# Shaping a minibinder for a DinB-like protein

The target, a DinB-like domain-containing protein from unclassified Chloroflexota (possibly a single domain of it): MTVSDRAAALADEFQERFATLDRLLQPLTTAQWALPCSGEGWPVGYVAHHIGQGIVRPRGWIEQVLVGEEPFAFDWEVTHELNRRRSARLGLPPRDETLRFLKVTAEHFGALVRSLSDEQLDRIGFAQRDARRDVAWVVKLVMRHIDEHRAGILGAIAGGGQRGGH

The starting binder, 74 residues long: MKYVKVKYDGKVFSHEVEELIIYGYYGSYKFVNEKGNTVHVFIFADDDDTVTVKIFVHDKNGNKIEKIKIVEKL

The site is mostly helical. On the target, a stretch from His49 through Glu63, Gln64 and Val67 leads into a loop carrying Gly68 and Glu69. Another patch mixes Leu82 and Leu90 with Arg85, Arg86 and Arg89, and Glu97, Arg100 and Phe101 extend the surface.

All structures and effects on binding here are computed rather than measured, reflecting how a structure prediction model judges the interface. Each mutant is built from and compared with the reference, the best design so far. Substituted residues always belong to the binder, and the partners they touch to the target.

## Mutant 1

What happens with valine in place of Ile22 and leucine in place of Asp48? Ile22 rests on target Arg89 and Leu90, its backbone hydrogen-bonding to His49 and Gln53. Asp48, in a loop, forms a salt bridge with Arg85 and contacts Arg89.

The mutant ranks higher and becomes the reference. Val22 keeps the same packing, while Leu48 lies against Leu82 and Arg85. Arginine has a hydrocarbon stem, so this charged patch may suit a nonpolar partner, though neither substitution is tested alone.

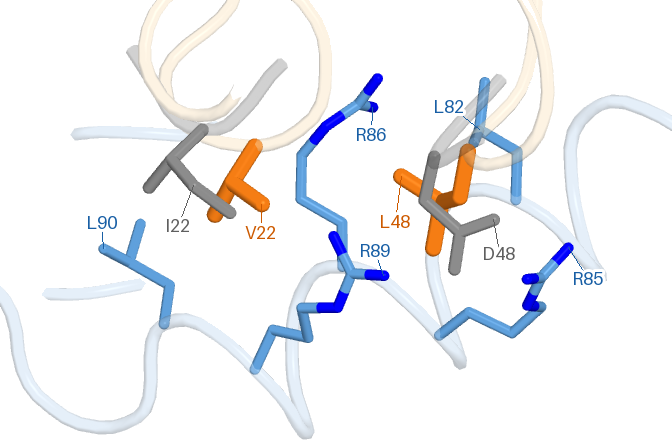
Valine for Ile22 and leucine for Asp48 (old side chains gray, new orange), near target Leu82, Arg85, Arg89 and Leu90 (blue). Here and below, any dashes link polar atoms that lie close in one sampled model; the text goes by what most predictions agree on, which may be fewer bonds.

## Mutant 2

How do isoleucine in place of Val51 and methionine in place of Lys64 fare? Val51, on a strand, has no lasting target contact; loop residue Lys64 hydrogen-bonds to the backbone of target Gly68.

The modelled interaction gets stronger, and both are carried forward. Met64 nestles against Gly68, while Ile51 still lacks a partner. Better packing at that loop or within the binder could be responsible.

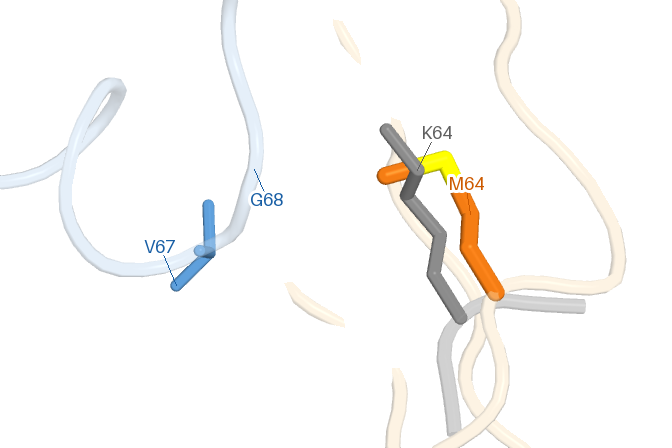
Methionine for Lys64, near target Val67 and Gly68.

## Mutant 3

What about aspartate in place of Gly24 and phenylalanine in place of His58? Gly24, in a loop, grazes target Gln53 and Val56. Strand residue His58 touches Val67 and hydrogen-bonds to its backbone.

This pair ranks lower. Asp24 finds no steady partner, and Phe58 touches Val67 without the hydrogen bond. Losing that bond, or glycine's flexibility, may be the cost.

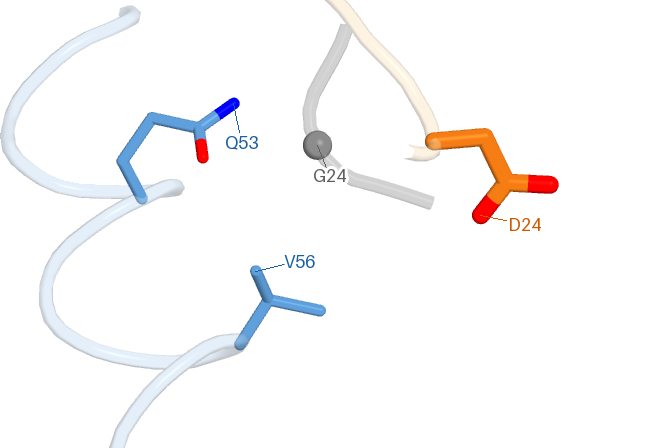
Aspartate for Gly24, near target Gln53 and Val56.

## Mutant 4

What follows from glutamine in place of Tyr25 and tyrosine in place of His40? Loop residue Tyr25 leans on target Phe101, and strand residue His40 on Val67.

The mutant ranks better and becomes the reference. Gln25 gives up its contact, Tyr40 covers Val67, and binder Tyr26 and Phe56 newly reach Arg59 and Gly68, respectively. The gain may come from this wider resettling.

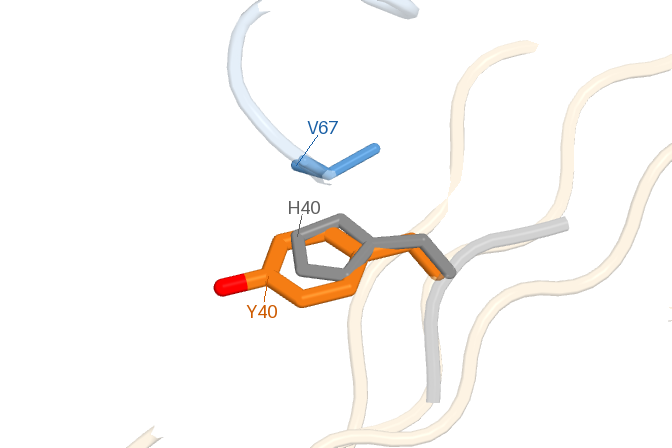
Tyrosine for His40, near target Val67.

## Mutant 5

How does the binder respond to tryptophan in place of Asp47 and phenylalanine in place of His58? Asp47, on a strand, pairs with target Arg85; His58 bonds to Val67's backbone.

It ranks far worse. Trp47 settles on Val78 and Leu82, and Phe58 again offers only packing. The drop exceeds that of mutant 3, which shares Phe58, suggesting that the new nonpolar contact poorly replaces the salt bridge.

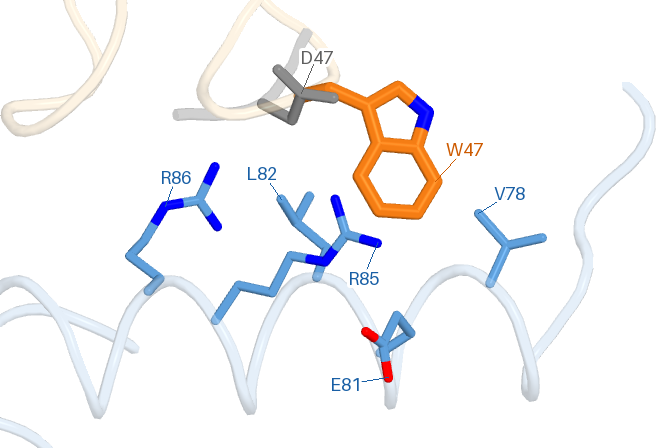
Tryptophan for Asp47, near target Val78, Leu82 and Arg85.

## Mutant 6

What do tyrosine in place of Phe42 and phenylalanine in place of Lys67 do? Both sit on strands: Phe42 spans target Glu63, Gln64 and Val67, and Lys67 forms a salt bridge with Glu69.

They are predicted to destabilize the complex greatly. No reliable binding arrangement emerges, so contacts cannot explain the result. A buried hydroxyl or the missing charge might contribute.

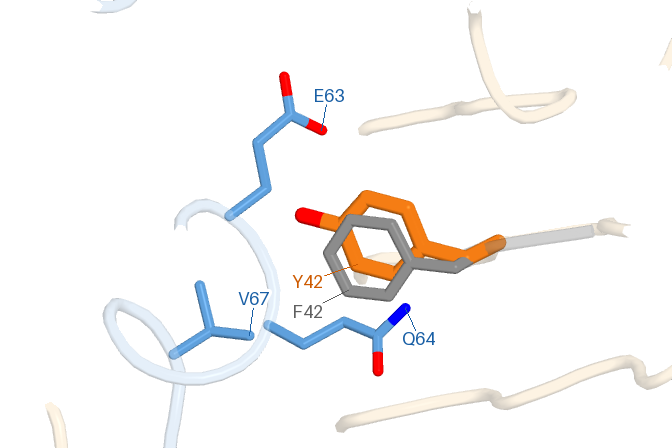
Tyrosine for Phe42, overlaid on the reference pose near target Glu63, Gln64 and Val67.

## Mutant 7

What of asparagine in place of Tyr23 and tryptophan in place of Phe42? Loop residue Tyr23 lies on target Glu97, and Phe42 on Glu63, Gln64 and Val67.

The modelled interaction gets much weaker. Asn23 hydrogen-bonds to His49 and Trp42 keeps the same partners, but binder Tyr26, Ser28 and Phe44 lose contacts with Glu63 or Gln64. The larger ring may crowd its neighbors away.

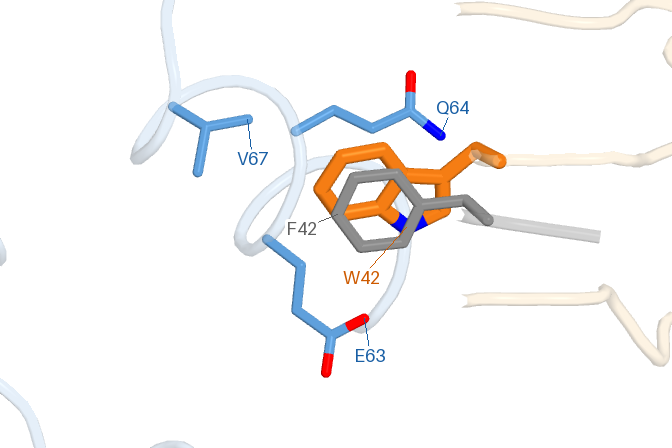
Tryptophan for Phe42, near target Glu63, Gln64 and Val67.

## Mutant 8

How do phenylalanine in place of Tyr26 and glutamate in place of Met64 compare? Loop residue Tyr26 covers target Val56, Arg59 and Gly60 and hydrogen-bonds to Gln64; Met64 touches Gly68.

The mutant ranks lower. Phe26 retains only Gly60, and Glu64 skims Val67 and Gly68. The hydroxyl may anchor the ring, and an acid near target Glu69 could also be unfavorable.

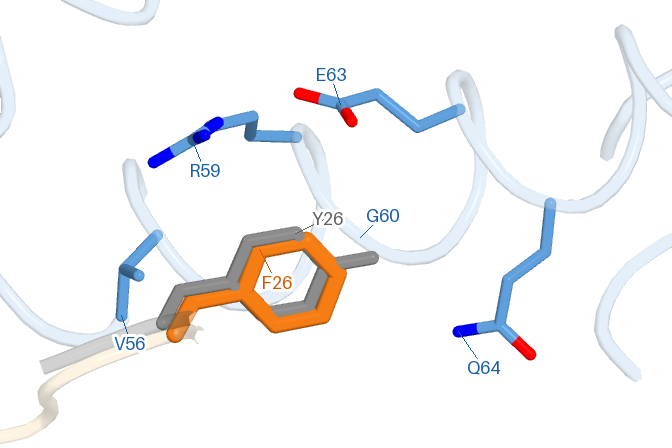
Phenylalanine for Tyr26, near target Val56, Arg59, Gly60 and Gln64.

## Mutant 9

What happens with leucine in place of Phe44 and aspartate in place of Leu48? Strand residue Phe44 presses on target Gln64; Leu48 now lies along Arg85, Arg86 and Arg89.

This design ranks far lower. Asp48 trades that packing for a salt bridge with Arg89. Leu44 still meets Gln64, but binder Tyr26 and Ser28 lose their respective bonds to Gln64 and Glu63. Both patches plausibly suffer.

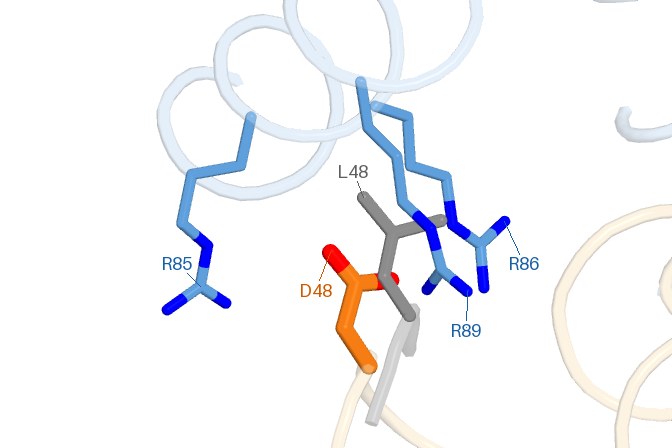
Aspartate for Leu48, near target Arg85, Arg86 and Arg89.

## Mutant 10

What about arginine in place of Phe44 and tyrosine in place of Lys67? Phe44 touches target Gln64, and Lys67 pairs with Glu69.

The pair is predicted to destabilize the complex severely. Arg44 lands close to target Arg57, while Tyr67 hardly reaches Glu69. Repulsion between like charges probably compounds the lost salt bridge.

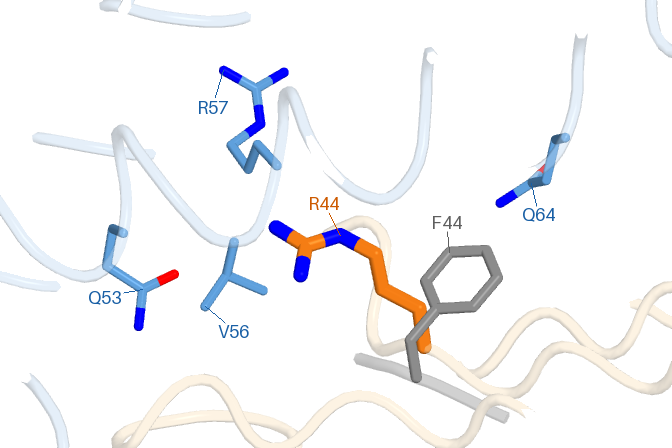
Arginine for Phe44, near target Arg57 and Gln64.

## Mutant 11

How do leucine in place of Tyr40 and serine in place of Leu48 fare? Tyr40 rests on target Val67, and Leu48 on the arginine patch.

They rank much worse. Leu40 keeps Val67, whereas Ser48 touches and hydrogen-bonds to Arg85 alone. Serine is probably too small and polar to cover the patch, though Leu40 may share responsibility.

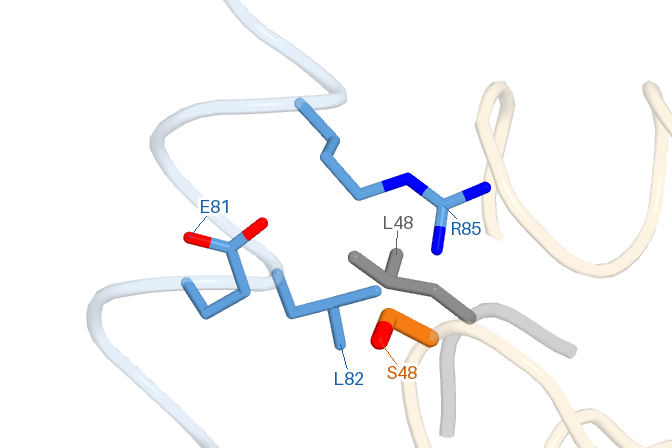
Serine for Leu48, near target Leu82 and Arg85, with the reference overlaid on the new pose.

## Mutant 12

What follows from tryptophan in place of Tyr23 and valine in place of Tyr40? These tyrosines touch target Glu97 and Val67, respectively.

The ranking is essentially unchanged, and the reference stays. Trp23 spreads over His49, Pro94, Glu97, Thr98 and Phe101, and Val40 keeps Val67. Binder Leu48 loses Arg85 and Phe56 loses Gly68, so gains and losses may cancel.

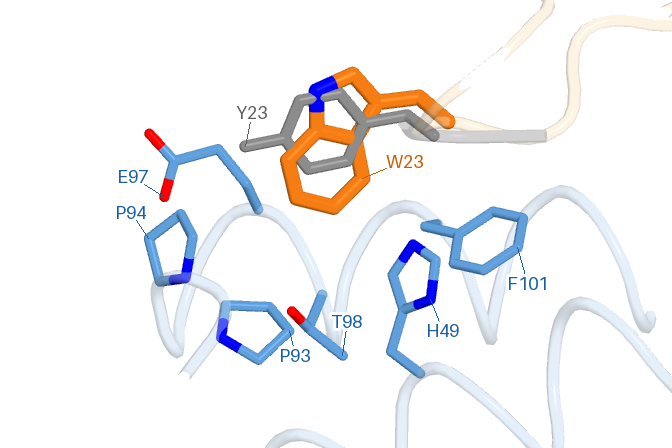
Tryptophan for Tyr23, near target His49, Pro94, Glu97, Thr98 and Phe101.

## Mutant 13

What do asparagine in place of His58 and histidine in place of Lys67 do? His58 both packs against and bonds to target Val67; Lys67 pairs with Glu69.

The modelled interaction gets weaker. Asn58 preserves the backbone hydrogen bond without the packing, and His67 only brushes Glu69. Shorter and mostly uncharged, histidine is probably a poor stand-in for lysine.

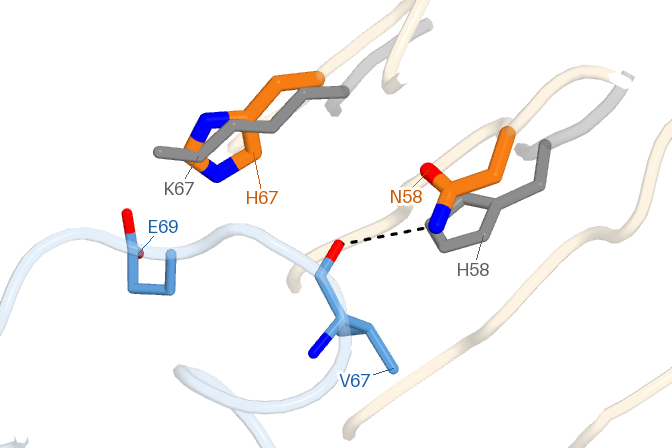
Asparagine for His58 and histidine for Lys67, near target Val67 and Glu69.

## Mutant 14

What of glutamine in place of Leu48 and histidine in place of Phe56? Leu48 covers the arginine patch; strand residue Phe56 spans target Val67, Gly68 and Glu69.

The mutant ranks far lower. Gln48 touches only Arg85. His56 adds hydrogen bonds to Val67's backbone and Glu69 but leaves Gly68. Such bonds compete with water and may not repay the lost nonpolar coverage.

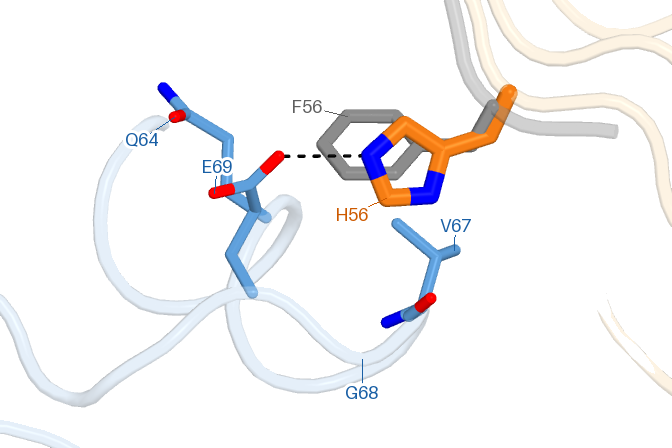
Histidine for Phe56, near target Val67, Gly68 and Glu69.

## Mutant 15

How do glutamine in place of Asp49 and tyrosine in place of Phe56 compare? Loop residue Asp49 forms a salt bridge with target Arg85; Phe56 covers Val67 through Glu69.

This combination ranks worse. Gln49 scarcely meets Arg85, and Tyr56 keeps Val67 and Glu69 but loses Gly68. Either the missing charge or the altered ring fit could explain it.

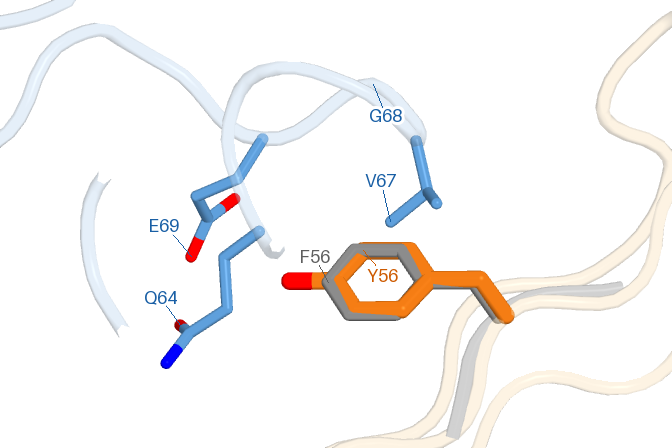
Tyrosine for Phe56, near target Val67, Gly68 and Glu69.

## Mutant 16

What happens with glutamine in place of Val22 and leucine in place of Phe44? Helix residue Val22 touches target Leu90 and bonds through its backbone to His49; Phe44 rests on Gln64.

The substitutions are predicted to destabilize the complex. Gln22 keeps those contacts and adds a backbone bond to Gln53, but Leu44 only grazes Gln64. Binder Tyr26 and Ser28 lose the same bonds as in mutant 9, suggesting that Phe44 supports them.

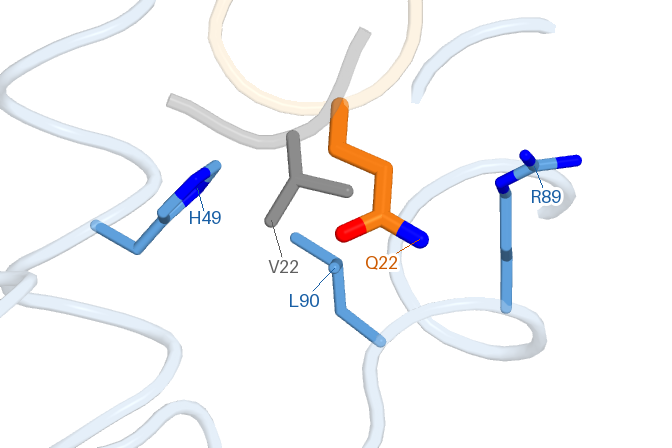
Glutamine for Val22, near target His49, Arg89 and Leu90.

## Mutant 17

What about leucine in place of Ser28 and phenylalanine in place of Leu48? Strand residue Ser28 hydrogen-bonds to target Glu63; Leu48 lies on the arginine patch.

The design ranks lower. Phe48 covers the arginines and adds Leu82, but Leu28 makes little contact with Glu63, and binder Tyr26 loses its bond to Gln64. Those polar losses may outweigh the extra packing.

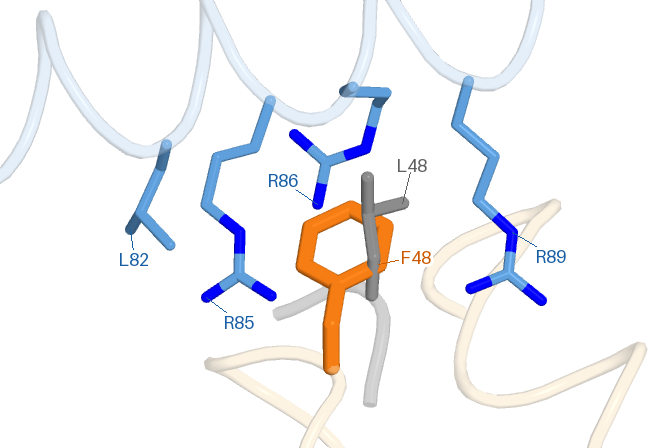
Phenylalanine for Leu48, near target Leu82, Arg85, Arg86 and Arg89.

## Mutant 18

How does the binder respond to proline in place of Glu19 and aspartate in place of Leu48? Helix residue Glu19 pairs with target Arg100; Leu48 spans Arg85, Arg86 and Arg89.

The modelled interaction gets far weaker. Pro19 has no steady partner and may distort the helix. Asp48 forms salt bridges with Arg85 and Arg89, but binder Asp49 loses its own, suggesting that adjacent acids compete.

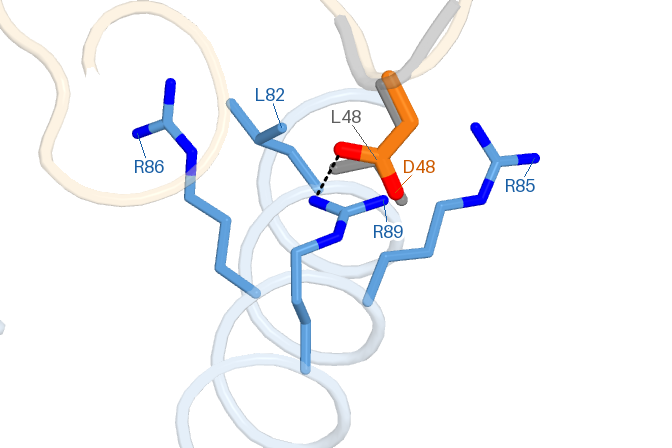
Aspartate for Leu48, near target Arg85, Arg86 and Arg89, with the reference overlaid on the new pose.

## Mutant 19

What do leucine in place of Phe44 and histidine in place of Phe56 do? Phe44 touches target Gln64, and Phe56 covers Val67 through Glu69.

They rank far worse. Leu44 skims Gln64, and binder Tyr26 moves its hydrogen bond from Gln64 to Glu63. His56 again bonds to Val67 and Glu69 while leaving Gly68. Both phenyl rings seem useful, although their effects are not separated.

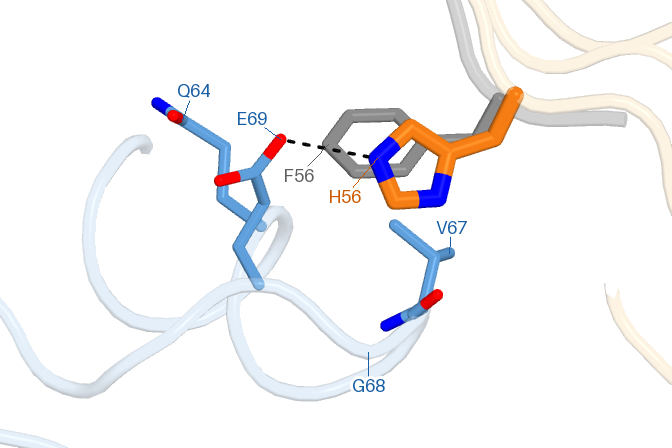
Histidine for Phe56, near target Gln64, Val67, Gly68 and Glu69.

## What this target wants

The best design overall is mutant 4, which ranks far higher than the start and has a confidently predicted interface. It carries Val22, Gln25, Tyr40, Leu48, Ile51 and Met64.

Its sequence: MKYVKVKYDGKVFSHEVEELIVYGQYGSYKFVNEKGNTVYVFIFADDLDTITVKIFVHDKNGNMIEKIKIVEKL

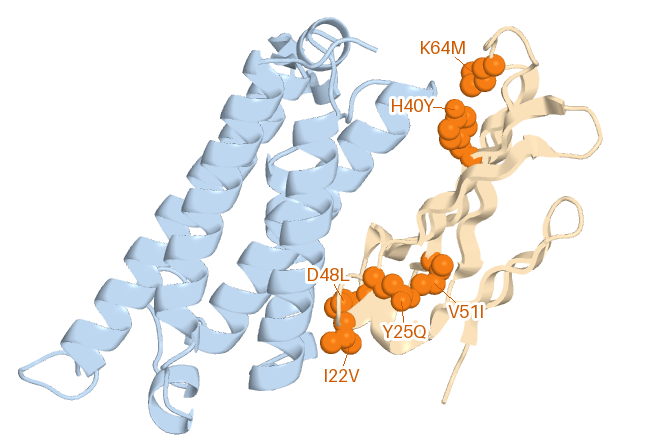
The final complex, target pale blue and binder pale orange, with side chains that differ from the start as orange spheres.

Because substitutions come in pairs, preferences at single positions are inferences. The predictions favor phenylalanine at binder positions 42, 44 and 56, over target Glu63, Gln64 and Val67 through Glu69. Around this core they favor hydrogen bonds from binder Tyr26, Ser28 and His58, and a positive Lys67 facing target Glu69. Binder Lys54 also contacts this region but is untested.

At the target's arginine patch, the predictions favor a nonpolar leucine at binder position 48, with Asp47 and Asp49 supplying charge on either side. Binder Val22 and Met64 add nonpolar contacts, and Glu19 pairs with target Arg100. Binder positions 23 and 40 appear more permissive, accepting tryptophan and valine together.

The predictions disfavor polar residues at binder position 48, a positive charge at 44, resizing or adding polarity to the core rings, and giving up the flanking salt bridges. A new hydrogen bond or broader contact is not enough to raise the ranking when established contacts are lost along with it.